User: The target is the bacterial response regulator ArlR: MKKILLIEDERNLHKVLNDYLQGEEIEIISAFDGEEGIKKAKELKPDVVILDLVLPKIQGMDVLRELKKDEVTKHIPIIIFTNLHDFNAIQESVECGVNCYLLKSDYKIEDLLKRVKQVIK
The starting nanobody is: QVQLVETGGGLVQTGGSLRLSCKASGRTLRNGTMGWFRQAPGKERDFVAKILLIIGITTYADSVKGRFTISRDNASNMVYLLMNNLKPEDTAVYYCAAVRAVIVGGGGPEDFDYWGQGTQVTVSS

Co-folded model of the target and the binder:
């Protein structure tokens, strides 16, 4: 059973992804803020993290830095999925070693899941 | 929808040089990744090089490092592959590829959504 940690404050995205994955050998672990996301990444050790950089409480870039510094989580592939279109955010994400950076405006959920499956196979 | 057109392939002697060009048209790839793959007969498409269009970072297959250079001209939507010191084992159909995502890890054919028709490069001894 593959585990996806989704760190995203918009609750309907979590529901849509769960609906798309019904009947598959893939589980969504939900985190709705950065603090919860860091905790669940360390405790549950998901196969991939989907991270929105725009989050309440702890900003998504700080979540990214934390996950890539920690020995428990630093090797977990991270896919950025965000509306933030910013040169510095993209550059820093690449420097941290994310797998890819996807804009929500460019990607339907089906396309996101296709890329996630390529990462966790 | 993005269309990719390769030019610049041909026959060249061992030790020679070629420059491939790829023009992208249709939807913008501004935050995207473009790259080159090659396929010898009976083989899979192999990664050659890629470039992150917005920040200009490049990645190369080990077999071409130091000999090939990928570059971009975002104003003209062009990507180039300068191939120096060509060897017979570089003989292949070369494909331009693109995706509207920043692809840092991976870099296999499955990471790219758009493909050109390919251009033949033949390196004779």
């Amino acid at each position: 059973m593959k585990k996806i940690l989704l760190i995203e404050d918009e609750r309907n995205l979590h529901k849509v992804l769960n609906d798309y994955l019904q009947g598959e050998e893939i589980e969504i672990i939900s985190a709705f803020d950065g603090e919860e996301g860091i905790k669940k990444a360390k405790e549950l050790k998901p196969d991939v993290v989907i991270l929105d950089l725009v989050l309440p409480k702890i900003q998504g870039m700080d979540v990214l830095r934390e996950l890539k510094k920690d020995e428990v989580t630093k090797h977990i592939p991270i896919i950025i999925f965000t509306n933030l279109h910013d040169f510095n955010a993209i550059q820093e994400s690449v420097e941290c070693g994310v797998n890819c950076y996807l804009l929500k405006s460019d990607y339907k959920i089906e396309d996101l899941l296709k890329r996630v499956k390529q990462v966790i196979k | 929808q993005v269309q990719l057109v390769e030019t610049g392939g041909g026959l060249v002697q061992t030790g020679g040089s070629l420059r491939l060009s790829c023009k992208a048209s249709g939807r913008t790839l501004r935050n995207g990744t473009m790259g080159w793959f090659r396929q010898a007969p009976g083989k899979e498409r192999d990664f050659v090089a890629k470039i992150l269009l917005i920040i200009g970072i490049t990645t190369y297959a080990d077999s071409v490092k130091g000999r090939f250079t990928i570059s971009r001209d975002n104003a003209s939507n062009m990507v180039y592959l300068l191939m120096n010191n060509l060897k017979p084992e570089d003989t292949a159909v070369y494909y331009c590829a693109a995706v509207r995502a920043v692809i840092v890890g991976g870099g296999g054919p499955e990471d790219f959504d758009y493909w050109g028709q390919g251009t033949q490069v033949t390196v004779s001894s």
How does it sit?

Expert: The binder's CDR3 runs along a target strand, making backbone hydrogen bonds to N99 and Y101 and salt bridges to D106 and R115. CDR2 covers the target's helical patch of F87, I90, Q91 and V94, while CDR1 reaches H85, L103 and D106. Nothing here is measured in a lab: structures are modelled, and each effect is judged by a predicted interface score. Numbering is sequential along each chain. Edited positions are the binder's, and the residues they contact are the target's.

User: What about R to G at position 27 with V to F at 102?

Expert: R27 forms a salt bridge with D106; V102 lies against I90 and pairs backbones with Y101. This is a predicted loss. F102 keeps those contacts, but the bridge goes and the binder's I54 leaves F87 and I90, perhaps displaced by the ring.

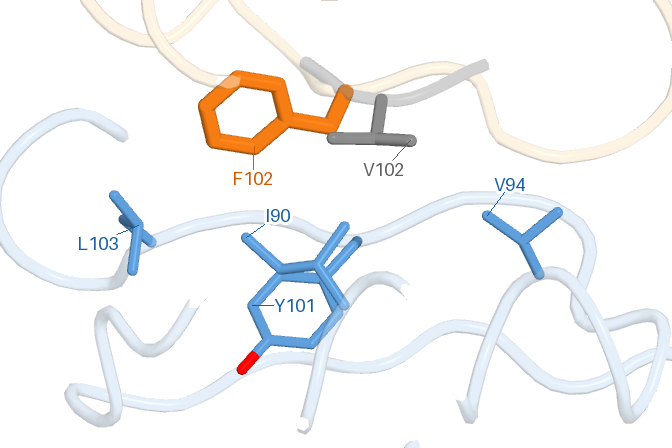
V to F at 102 near I90, V94, Y101 and L103, with the old side chain gray, the new orange and target residues blue. The close-ups each come from a single predicted structure, whose polar contacts are dashed; a bond that most other predictions lack is treated as absent in the text.

User: I to L at 55 with A to E at 101?

Expert: I55 covers F87, Q91 and V94; A101 rests on Y107. The modelled interaction gets much weaker. L55 keeps its partners and E101 bridges to R115, but the binder's V102 loses I90 and V104 loses V98. Glutamate may shift the loop.

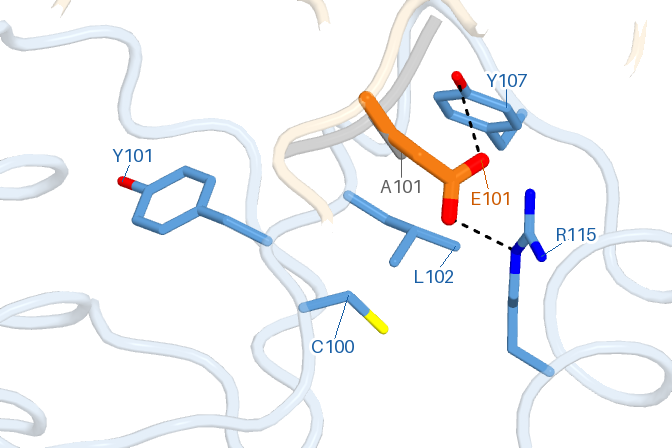
A to E at 101 near L102, Y107 and R115.

User: N to G at 31 with L to Y at 52?

Expert: N31 meets H85 and L103, and L52 meets V94. The candidate scores far below the starting design. G31 only grazes H85 and Y52 only grazes V94, so lost packing is a likely cause.

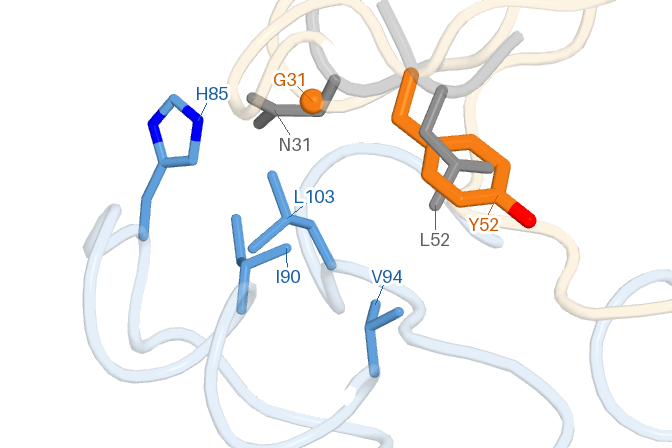
N to G at 31 and L to Y at 52 near H85, V94 and L103.

User: R to I at 30 with R to K at 100?

Expert: R30 brushes H85, and R100 bridges to D106. Predicted affinity is essentially unchanged. I30 has no lasting contact and K100 loses the bridge, suggesting it is dispensable here.

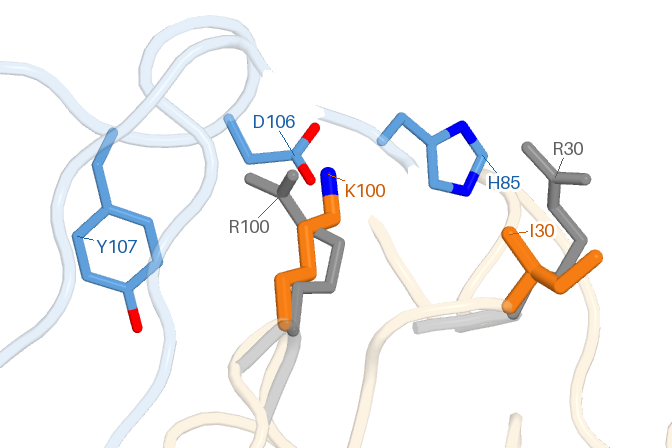
R to I at 30 and R to K at 100 near H85, D106 and Y107.

User: I to V at 55 with V to R at 104?

Expert: I55 spans F87, Q91 and V94; V104 contacts V94 and V98 and bonds to N99's backbone. The pair is expected to reduce affinity. V55 reaches only Q91 and R104 gives up V98, probably leaving hydrophobic surface less well covered.

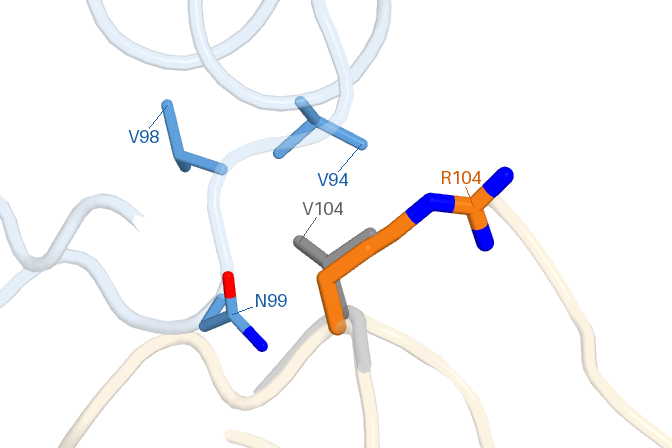
V to R at 104 near V94, V98 and N99.

User: I to M at 54 with A to Y at 101?

Expert: I54 leans on F87 and I90, and A101 on Y107. A large predicted loss follows. M54 adds H85 and the new tyrosine adds L102 and R115, but the binder's G105 loses its backbone bond to N99. Extra bulk may strain the strand pairing.

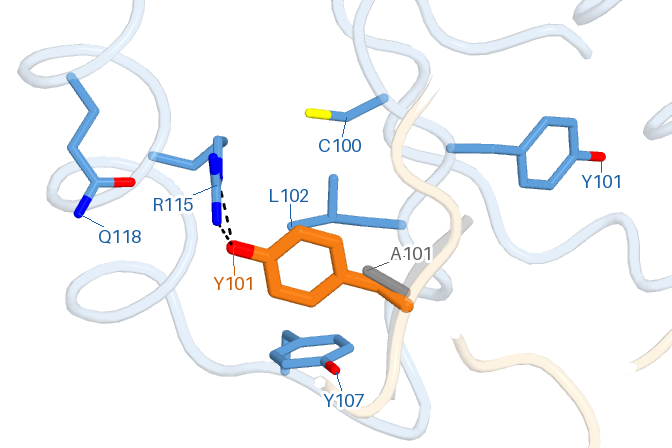
A to Y at 101 near L102, Y107 and R115.

User: T to N at 33 with I to L at 54?

Expert: T33 has no lasting contact, while I54 touches F87 and I90. This candidate badly underperforms in silico. Neither position changes partners, so the cause is unclear, though the binder loses contacts elsewhere with I90, V98 and L103.

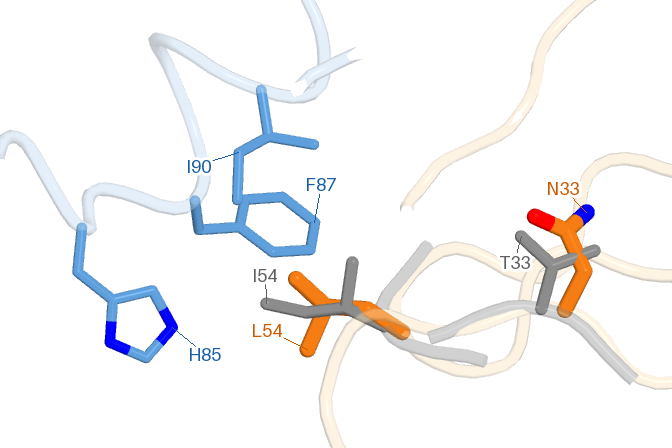
T to N at 33 and I to L at 54 near H85, F87 and I90.

User: N to Y at 31 with E to Q at 110?

Expert: N31 lies against H85 and L103, and E110 against Q118. The result is a predicted gain, and this becomes the current lead. Y31 additionally reaches I90, while Q110 only skims K114 and Q118. The broad ring plausibly covers this hydrophobic patch better, though neither edit is isolated.

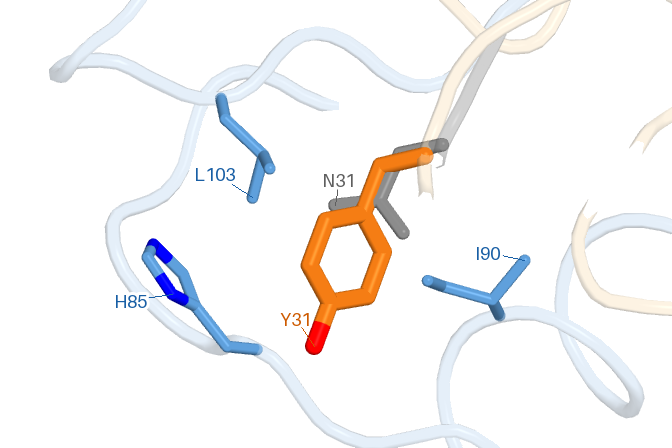
N to Y at 31 near H85, I90 and L103.

User: Y to L at 31 with I to T at 103?

Expert: Y31 covers H85, I90 and L103; I103 rests against R115. The candidate scores far below the current lead. L31 keeps its partners, but T103 leaves R115 and the binder's G105 unpairs from N99. Isoleucine's longer, nonpolar side chain may brace the loop.

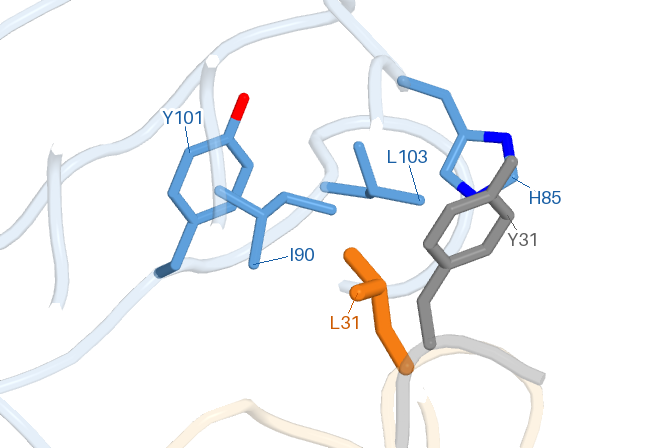
Y to L at 31 near H85, I90 and L103.

User: L to R at 52 with A to S at 101?

Expert: L52 contacts V94, and A101 contacts Y107. The modelled interaction weakens sharply. No reliable pose emerges, so contacts cannot explain it, although arginine's charge seems ill suited to valine.

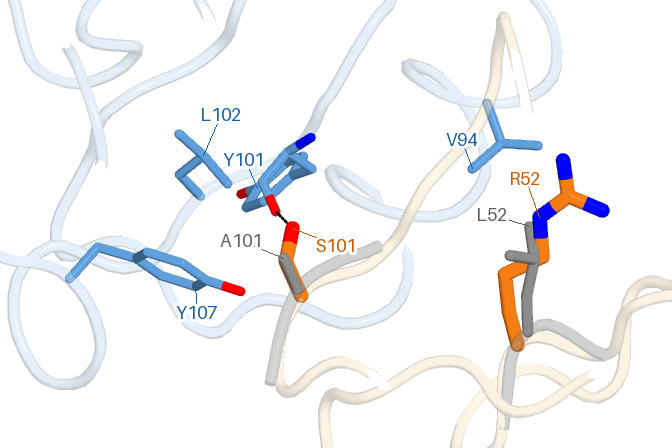
L to R at 52 and A to S at 101 near V94 and Y107.

User: Y to H at 31 with I to T at 103?

Expert: Y31 spans H85, I90 and L103, and I103 meets R115. Affinity is expected to fall steeply. H31 retains only L103, T103 hardly reaches R115, and the binder's G105 again unpairs from N99. That repetition casts suspicion on threonine without isolating it.

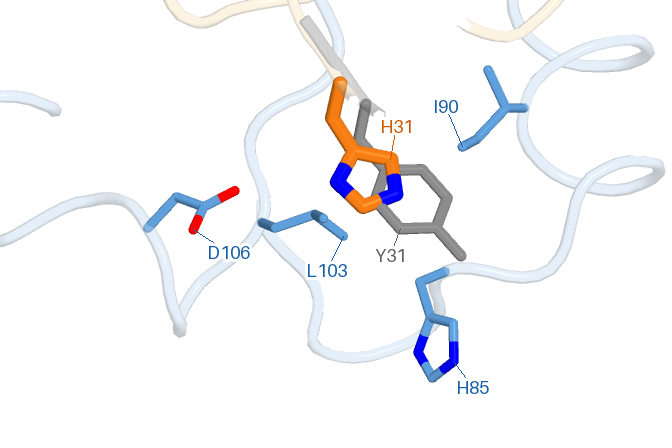
Y to H at 31 near H85, I90 and L103.

User: Y to R at 31 with D to K at 111?

Expert: Y31 sits on H85, I90 and L103; D111 holds R115 by a salt bridge and a backbone hydrogen bond. This is a large predicted loss. R31 keeps only H85, and K111 only the backbone bond. Uncovering I90 and L103 probably contributes.

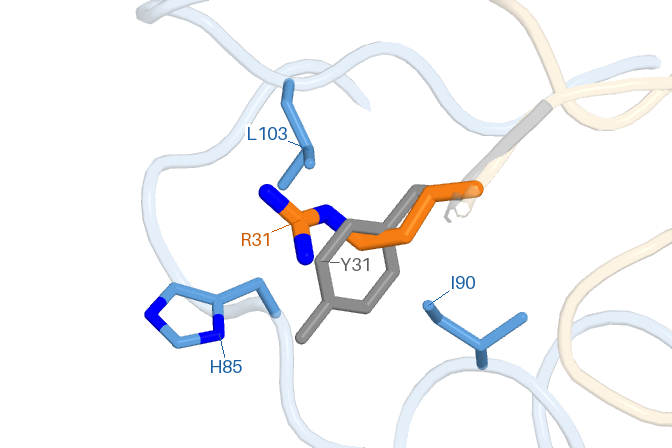
Y to R at 31 near H85, I90 and L103.

User: V to I at 102 with G to A at 105?

Expert: V102 contacts I90 and Y101, and these positions pair backbones with Y101 and N99 respectively. The candidate outperforms the current lead in silico and replaces it. Both pairings survive and A105 now nestles against N99, though the binder's R27 loses D106. Small nonpolar additions may tighten the fit.

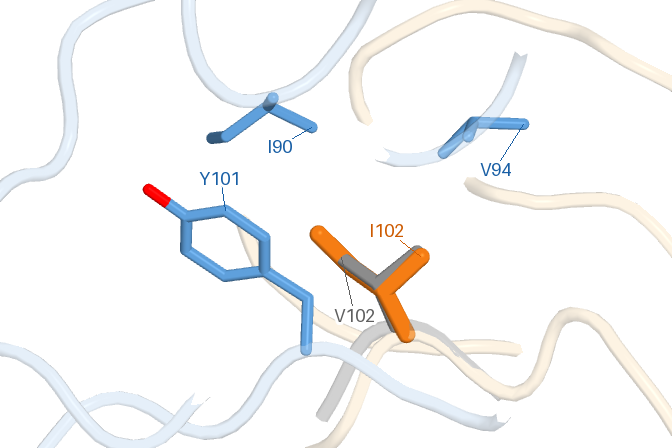
V to I at 102 near I90, V94 and Y101.

User: I to Y at 55 with I to E at 103?

Expert: I55 now touches F87 and V94, and I103 touches R115. The modelled interaction gets far weaker. With no trustworthy pose, the cause is unknown, but offering R115 an opposite charge is not enough here.

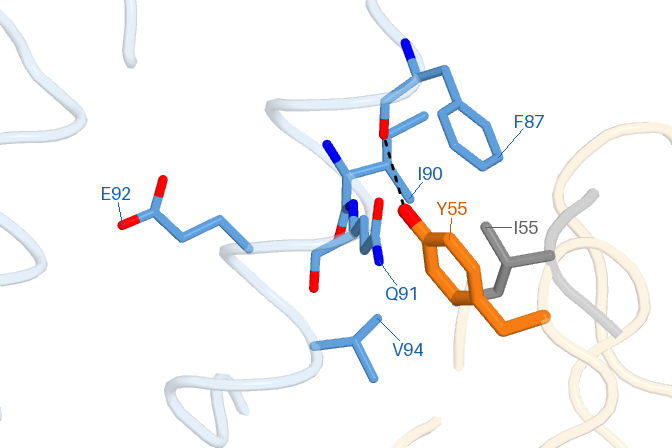
I to Y at 55 near F87, Q91 and V94.

User: A to N at 105 with Q to E at 110?

Expert: A105 contacts and pairs with N99; Q110 makes a backbone hydrogen bond to Q118. The candidate scores level with the current lead, which stays. These contacts persist, likely because backbone bonds depend little on the side chain.

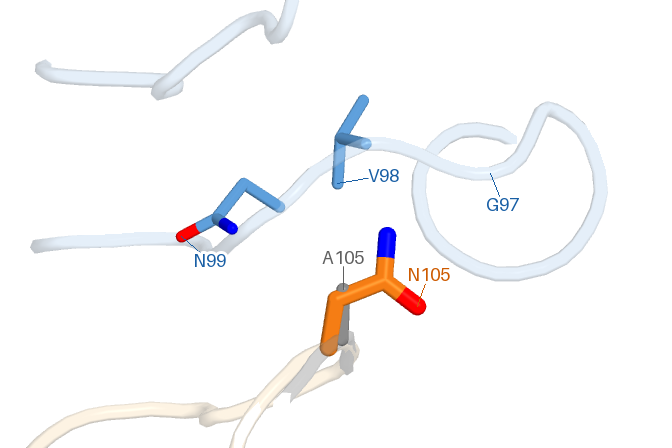
A to N at 105 near G97, V98 and N99.

User: I to L at 55 with D to R at 111?

Expert: I55 meets F87 and V94, and D111 bridges to R115. The pair is expected to enhance affinity and becomes the current lead. L55 adds I90 and Q91, while R111 hydrogen bonds to N99 and, through backbone, to R115. These may outweigh the like charges of R111 and R115. Leucine's reappearance suggests that glutamate at 101 drove the earlier predicted loss.

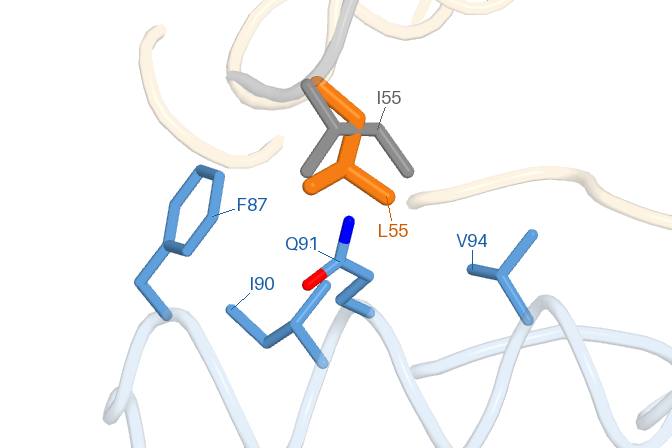
I to L at 55 near F87, I90, Q91 and V94.

User: A to Y at 101 with V to Y at 104?

Expert: A101 touches Y107; V104 touches V94, V98 and N99. The candidate falls far short in silico. Tyrosine at 101 gains C100, L102 and R115, but Y104 trades packing with V98 and N99 for G97. The rings may be too large for this closely paired loop.

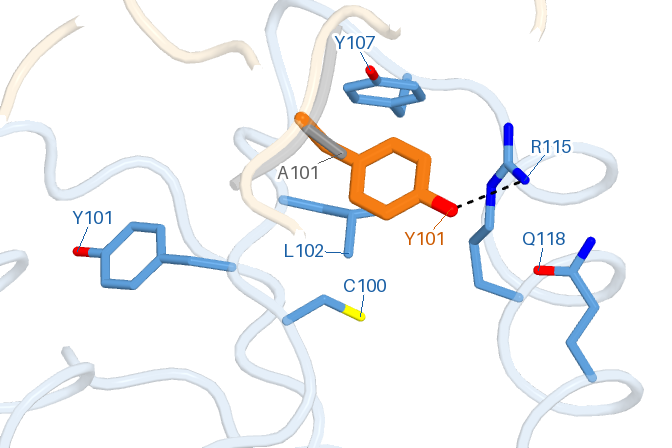
A to Y at 101 near C100, L102, Y107 and R115.

User: V to T at 99 with A to N at 105?

Expert: V99 grazes Y107 and R115, and A105 sits against N99. The modelled interaction gets weaker. T99 hydrogen bonds to Y107 and R115, and N105 to the G97 and V98 backbone, while the binder's I54 loses I90. The new bonds may not repay the cost of burying polar groups.

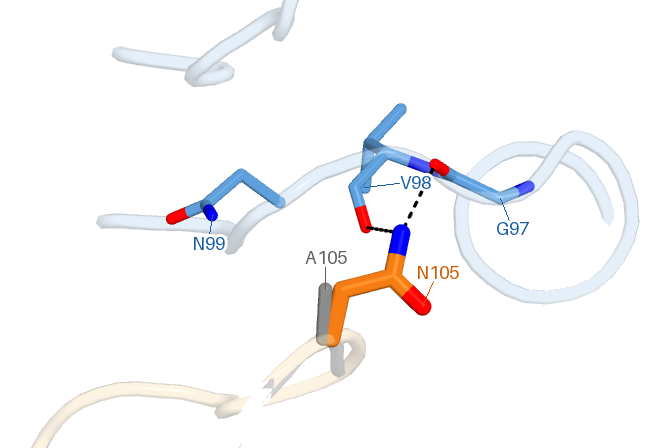
A to N at 105 near G97, V98 and N99.

User: Which design comes out best?

Expert: The one carrying Y31, L55, I102, A105, Q110 and R111, which scores far above the start with a confidently predicted interface: QVQLVETGGGLVQTGGSLRLSCKASGRTLRYGTMGWFRQAPGKERDFVAKILLILGITTYADSVKGRFTISRDNASNMVYLLMNNLKPEDTAVYYCAAVRAIIVAGGGPQRFDYWGQGTQVTVSS

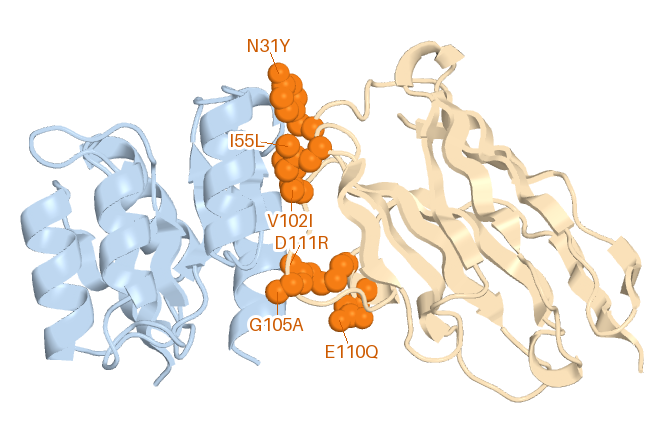
The whole final complex, with the target pale blue, the binder pale orange and changed side chains as orange spheres.

User: What does this target want?

Expert: The predictions favor hydrophobic cover for the target's F87, I90, V94 and L103, supplied by the binder's Y31, L52, I54 and L55. They also favor CDR3 staying paired with the target's N99 and Y101, using nonpolar side chains: A101, I102, I103, V104 and A105. At the edge, the binder's R100 and D113 bridge to the target's D106 and R115, though individual salt bridges seem replaceable.

They disfavor bulk at binder positions 101 and 104, polar replacements at 52 and 103, and extra contacts that come at the expense of strand pairing. Since edits come in pairs, each single-position preference remains an inference.